A nanobody against a SAM domain

The target is a SAM domain-containing protein from a bony vertebrate, possibly just one domain of it. The site is a mostly helical patch mixing leucines and a methionine with polar and acidic side chains.

Target sequence: VAEVKEPCSLPMLSVDMENKENGSVGVKNSVENGRPPDPADWAVMDVVNYFRTAGFEEQANVFQEQEIDGKSLLLMTRNDVLTGLQLKLGPALKIYEYHVKPLQTKHLKNSSS

Starting nanobody, 116 residues: EVQLQASGGGLVQAGGSLRLSCAASRSSSRSSRSGWYRQAPGKQRELVASIIARATTEYPDSVKGRFAISRDNAENTVYLQMNSLKPEDTAVYYCNTADADFEEFWGQGTQVTVSS

Folding the sequences together gives this model.
Amino acid sequence: VAEVKEPCSLPMLSVDMENKENGSVGVKNSVENGRPPDPADWAVMDVVNYFRTAGFEEQANVFQEQEIDGKSLLLMTRNDVLTGLQLKLGPALKIYEYHVKPLQTKHLKNSSS
Amino acid sequence: EVQLQASGGGLVQAGGSLRLSCAASRSSSRSSRSGWYRQAPGKQRELVASIIARATTEYPDSVKGRFAISRDNAENTVYLQMNSLKPEDTAVYYCNTADADFEEFWGQGTQVTVSS
């Protein structure tokens, strides 16, 4: 571990953002906004930032509070999203149908390859 | 290998409460999905509670408001609190844990019998 007295001198280390060791450090230079291409490798903050960028900033806070990482996201059912997160139904439906479900489909495709 | 052991079943009067425990042989991460299912004789196994992440839970309408699932990662244990029990809740209750790669691990059942 490098002796670091200047927190800003390292973008959290060259392997950086180690506040959650998801083991995806080497894939941070992936093609999808600096997060791994397979959602299964997303850390909690990758999930949160995904939803913030998609326009669900308020709802993204719930994902952070629940500590939902990519693996959790891929295991969520429709009812987990629609009722389990205690979101308003409209945003929850959009989150599930336009984001969670497609991400789960993407993971299945990647895991079969 | 993860081994799950369900316990806490028994005989209880209608209106009573029981707390089921599902202990895992090793740590399960919050990434895993854990759940409780039940199966009455001659019926299909049905979900009664699931939990993913910190406290994202799901319940069917038949038990919503009466059952509560929770997780204690320090003890590697998932709980099912069952309140306001009815005779129709009589079944063998099973716990399971699944990960994102759809590997599932099931516990042995624990019998819950609710007398009128």

Numbering runs sequentially along each chain, with no antibody scheme. Every structure and every effect on binding here comes from computation, not experiment. The starting nanobody cannot be placed on the target with confidence, and each round mutates the best design so far.

The first round combines S31N and S32Y in CDR1 with D99K in CDR3, and the predicted interaction is essentially unaffected. A larger polar residue, an aromatic ring and a charge reversal leave the placement as uncertain as before, so we keep the starting design.

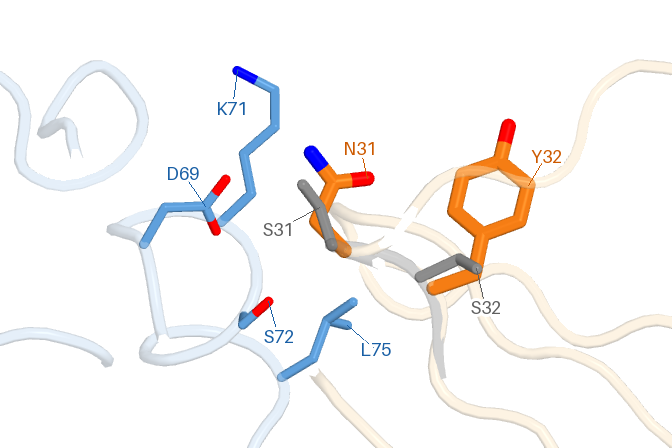
S31N and S32Y with target Asp69, Lys71, Ser72 and Leu75; close-ups show old side chains in gray, new ones in orange and target residues in blue. Only one of the repeated predictions is pictured each time, with dashes for its possible hydrogen bonds; the text goes by what most predictions agree on, which may be fewer bonds.

The binder bearing R30A and S32A in CDR1 and R54S in CDR2 is predicted to stick worse than the starting design. It gives up two positive charges and a hydroxyl, but neither design docks convincingly, so no contact explains the drop. We leave these behind.

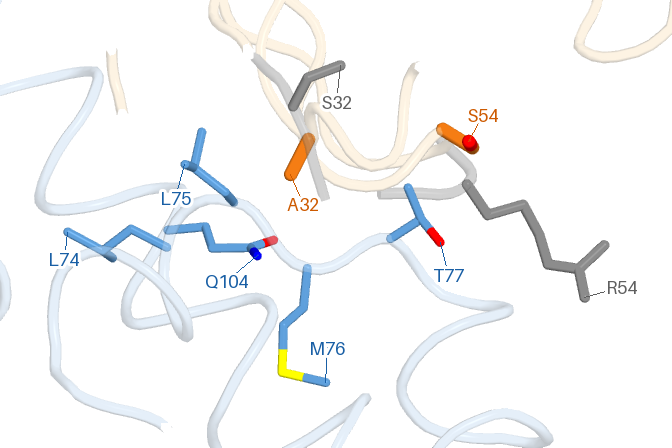
R54S and S32A near target Leu74, Leu75, Met76 and Thr77, with the old binder laid onto the new pose.

Introduced into CDR2, T56V greatly improves predicted binding. A well-defined complex appears, with the binder's Val56 nestled against target Gln66, Asp80 and Gly84. Valine is nearly threonine's shape, with a methyl in place of the hydroxyl, so I infer that this spot favors a compact group that can be buried without a hydrogen-bond partner. This becomes the best design so far.

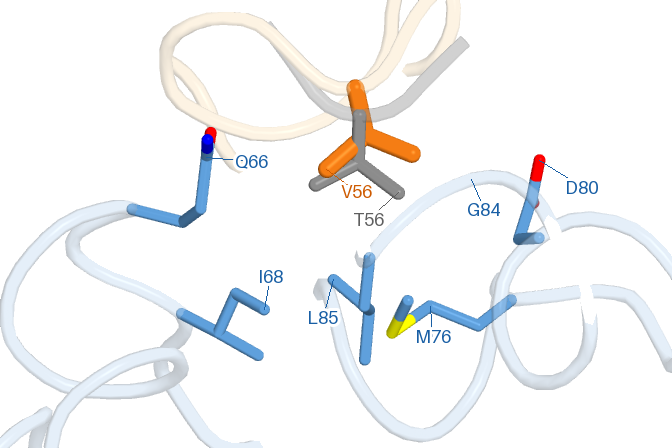
T56V among target Gln66, Ile68, Met76, Asp80, Gly84 and Leu85.

With R33Y, R54K and A100I, one in each CDR, the variant is expected to bind far worse. Beforehand, the binder's Arg33 forms a salt bridge with target Asp80 and a hydrogen bond to the Leu75 backbone. Its Arg54 hydrogen-bonds to the target backbone at Glu65 and Gln66, and its Ala100 rests on Leu75. Afterwards the placement is unreliable, and this round alone cannot assign blame. We discard the set.

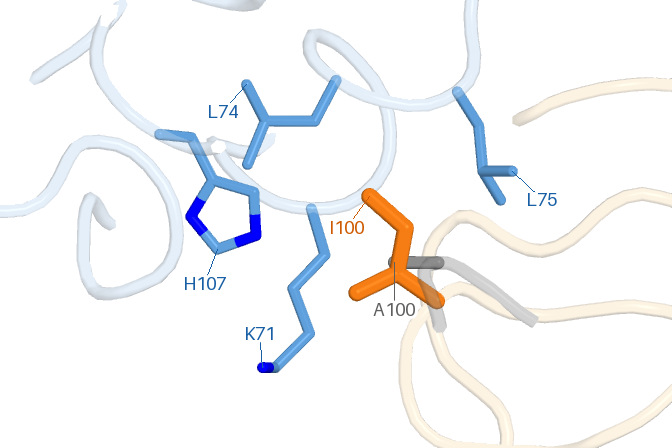
A100I near target Lys71, Leu74, Leu75 and His107, with the variant laid onto the earlier pose.

Scoring R33Y alone places its predicted binding far below the best design so far. The defined complex again disappears, so this mutation could account for the previous result by itself. Tyrosine cannot supply the positive charge that pairs with target Asp80, and its rigid ring is probably a poor way to reach the Leu75 backbone. Arg33 stays.

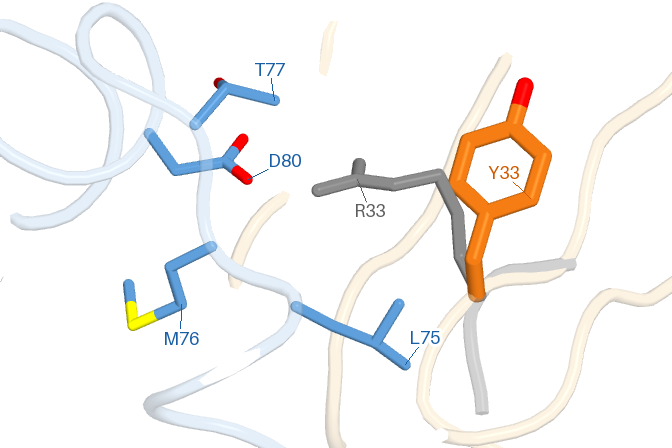
R33Y near target Leu75, Met76, Thr77 and Asp80, with the variant laid onto the earlier pose.

Next come R54K in CDR2 with A98K and D99Y in CDR3, and the predicted interaction benefits. The binder's Lys54 keeps the packing and backbone hydrogen bond with target Gln66, trading the Glu65 bond for a salt bridge to Glu67. Lys98 lies against target Leu75, which alanine only grazed, while Tyr99 stays as peripheral as the aspartate. Elsewhere, the binder's Val56 reaches target Leu85, and its Arg30 lets go of Glu67 and Ser72. Extra nonpolar contact and a more positive binder could both help, but no mutation can be credited separately. All three are carried forward.

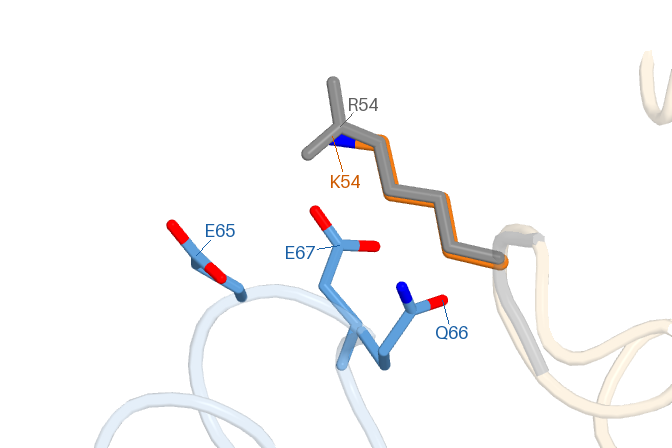
R54K beside target Glu65, Gln66 and Glu67.

The binder bearing I52N in CDR2 is predicted to hold on far less well than the best design so far. Its isoleucine had sat against target Ser72, Leu75 and Met76, and with asparagine there is no trustworthy pose. A polar amide is presumably costly to bury against those two greasy side chains. We keep Ile52.

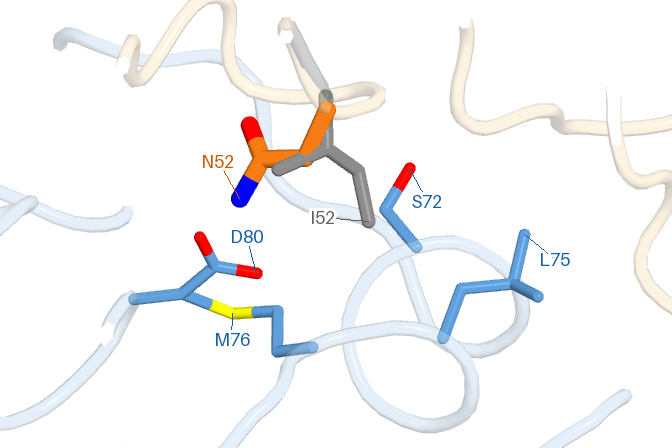
I52N near target Ser72, Leu75, Met76 and Asp80, with the variant laid onto the earlier pose.

Introducing E58D in CDR2 improves predicted binding. The binder's glutamate had a hydrogen bond to target Asn79 and sat close to the like charge of Asp80. The aspartate, one methylene shorter, loses the bond and remains near that charge, so the contacts do not explain the gain. Asp58 joins the best design so far.

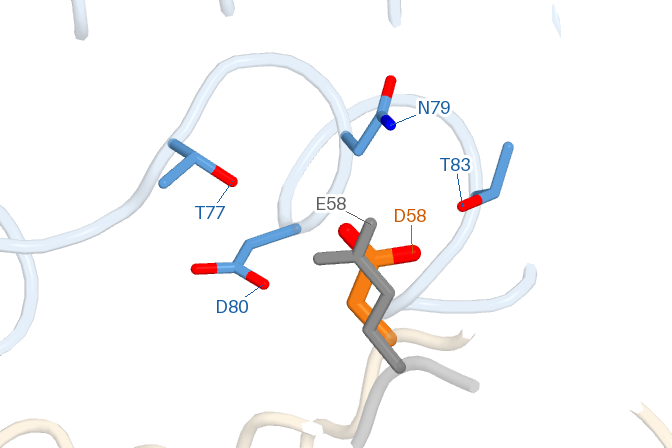
E58D near target Thr77, Asn79, Asp80 and Thr83.

For V56Y, the expectation is much weaker binding. The binder's valine had fitted among target Gln66, Asp80, Gly84 and Leu85, whereas the tyrosine variant finds no dependable placement. The likely reading is that the space is too tight for an aromatic ring. Val56 stays.

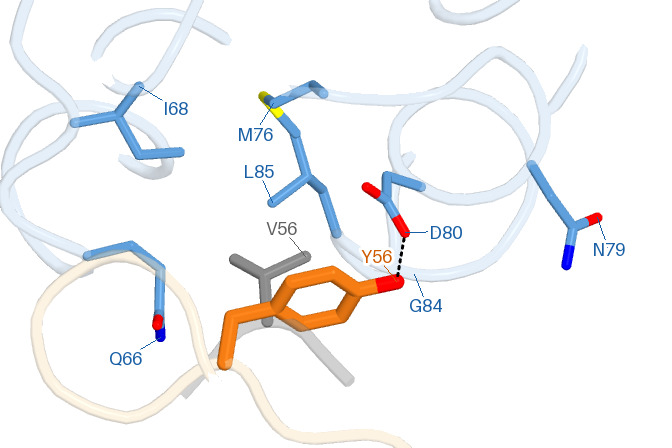
V56Y among target Gln66, Ile68, Met76, Asn79, Asp80, Gly84 and Leu85.

The computed ranking puts I52L about level with the best design so far. Leucine covers the same target residues as isoleucine: Ser72, Leu75 and Met76. Set beside the asparagine result, this suggests that hydrophobic character matters here more than where the side chain branches. With nothing gained, we retain Ile52.

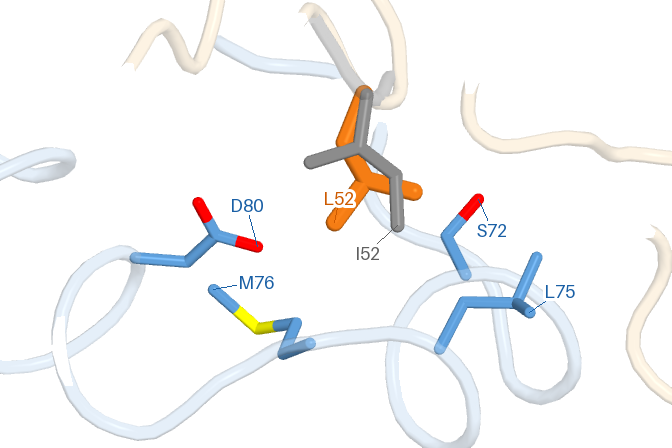
I52L against target Ser72, Leu75, Met76 and Asp80.

The target's modelled interaction with the K98V variant is more or less unchanged. Valine only brushes target Leu75, where lysine lay against it, and the binder's Phe102 takes over from Ala100 in contacting that leucine. CDR3 seems able to cover Leu75 in more than one way, and the charge at position 98 looks dispensable. Lys98 remains.

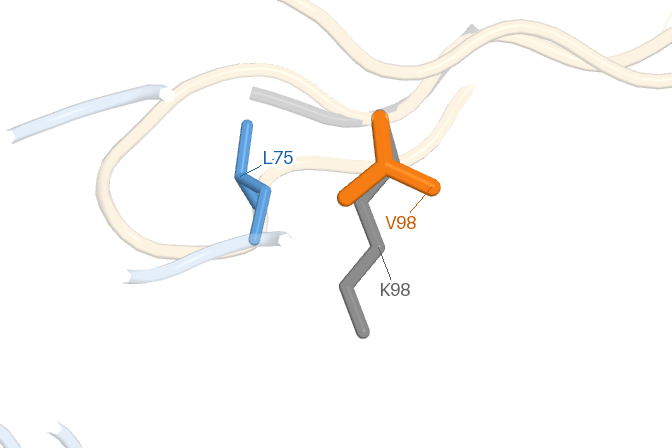
K98V beside target Leu75.

A binder carrying I52N, K98M and A100I is predicted to stick far worse than the best design so far. The original residues all touch target Leu75, with Ile52 also on Ser72 and Met76, and Ala100 on Lys71. The variant cannot be docked reliably. Since I52N did this alone, we learn little about the two CDR3 mutations, and none is kept.

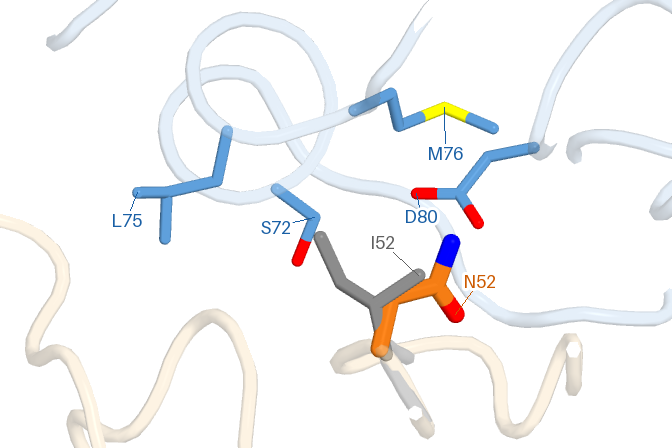
I52N near target Ser72, Leu75, Met76 and Asp80, with the variant laid onto the earlier pose.

Putting V56H into this binder severely impairs predicted binding. Valine's fit against target Gln66, Asp80, Gly84 and Leu85 gives way to an uncertain placement. Histidine is both larger and more polar, and taken with threonine and tyrosine it suggests that the position needs to be small and nonpolar at once. Val56 is retained.

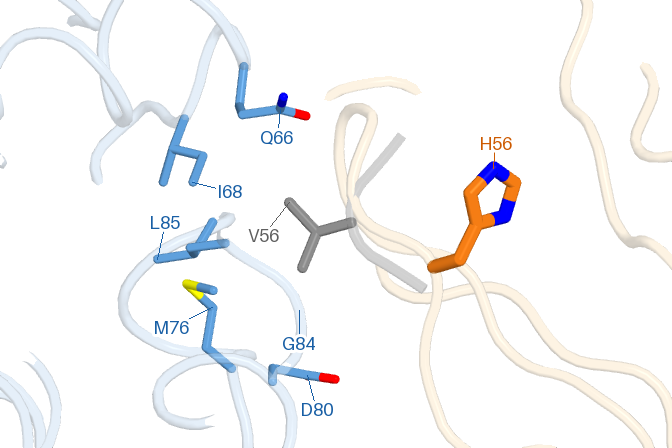
V56H among target Gln66, Ile68, Met76, Asp80, Gly84 and Leu85.

With A53T and T57Y in CDR2 and A100E in CDR3, the variant is expected to bind much more poorly. The binder's Ala53 had lightly touched target Gln66, Glu67, Ile68 and Ser72, its Thr57 had skimmed Gly84, and its Ala100 had rested on Lys71 and Leu75. No credible complex remains. All three side chains grow, so crowding is plausible, as is the cost of a charge beside Leu75, but we cannot separate these. The set is dropped.

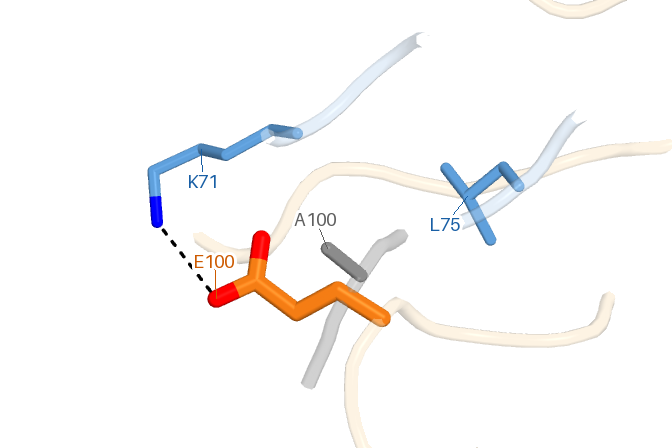
A100E beside target Lys71 and Leu75.

Scoring places A53L far below the best design so far in predicted binding. The binder's leucine presses on target Ile68 and Met76, where alanine made only glancing contacts, but its neighbors shift. Arg33 loses its packing with target Leu75, Ile52 leaves Ser72, and Lys54 loses its backbone hydrogen bond with Gln66. New contacts, from binder Ser31 to target Ser72 and from Lys54 to Glu65 and Glu67, do not compensate. I suspect the added bulk pushes the loop out of its seat. Ala53 stays.

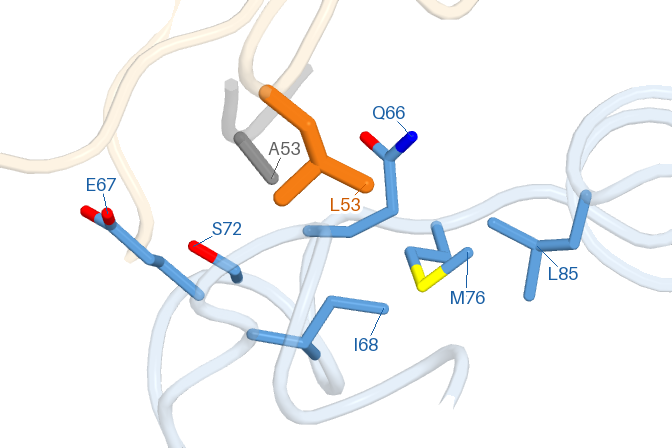
A53L among target Gln66, Glu67, Ile68, Ser72, Met76 and Leu85.

The predicted interaction is practically unaffected by F102Y in CDR3. Either binder ring lies against target Leu108, and the added hydroxyl appears to bring neither benefit nor harm. We keep Phe102.

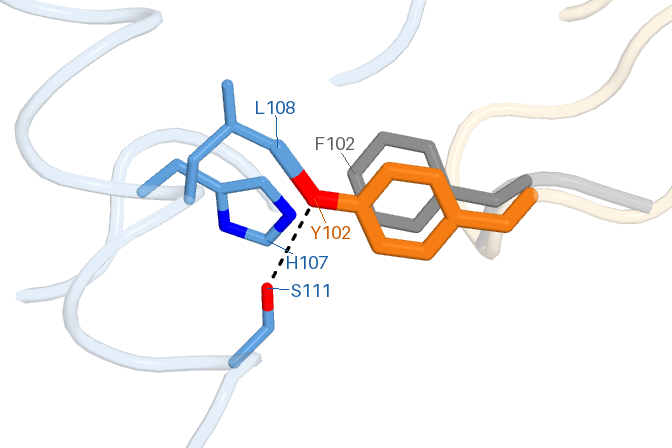
F102Y near target His107, Leu108 and Ser111.

The best design overall carries T56V, R54K, A98K, D99Y and E58D. It has a confidently modelled interface and is predicted to bind far better than the start.

Final sequence: EVQLQASGGGLVQAGGSLRLSCAASRSSSRSSRSGWYRQAPGKQRELVASIIAKAVTDYPDSVKGRFAISRDNAENTVYLQMNSLKPEDTAVYYCNTKYADFEEFWGQGTQVTVSS

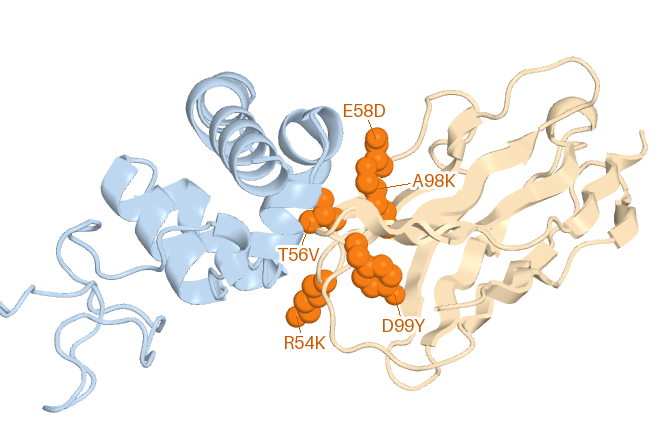
The whole final complex, with the target pale blue, the binder pale orange and side chains that differ from the start as orange spheres.

The predictions favor a binder that meets this target with close-fitting hydrophobic residues in CDR2. Position 56 wants a compact nonpolar side chain, valine being the best tried, against target Gln66, Asp80, Gly84 and Leu85. Position 52 wants isoleucine or leucine over Ser72, Leu75 and Met76. In CDR1, Arg33 supplies the positive charge for target Asp80.

Around that core, the binder's Lys54 and Ala55 hydrogen-bond to target Gln66 through backbone atoms, and Ser31 bonds to Asp69. CDR3 helps cover target Leu75 with Lys98 and Ala100 and reaches Leu108 with Phe102; it tolerates valine at 98 and tyrosine at 102. Aspartate is preferred to glutamate at 58, for reasons that remain unclear.

The changes to avoid, on these predictions, are rings or polar groups at binder position 56, a polar residue such as asparagine at 52, tyrosine in place of Arg33, and added bulk at 53, even when it makes new hydrophobic contacts.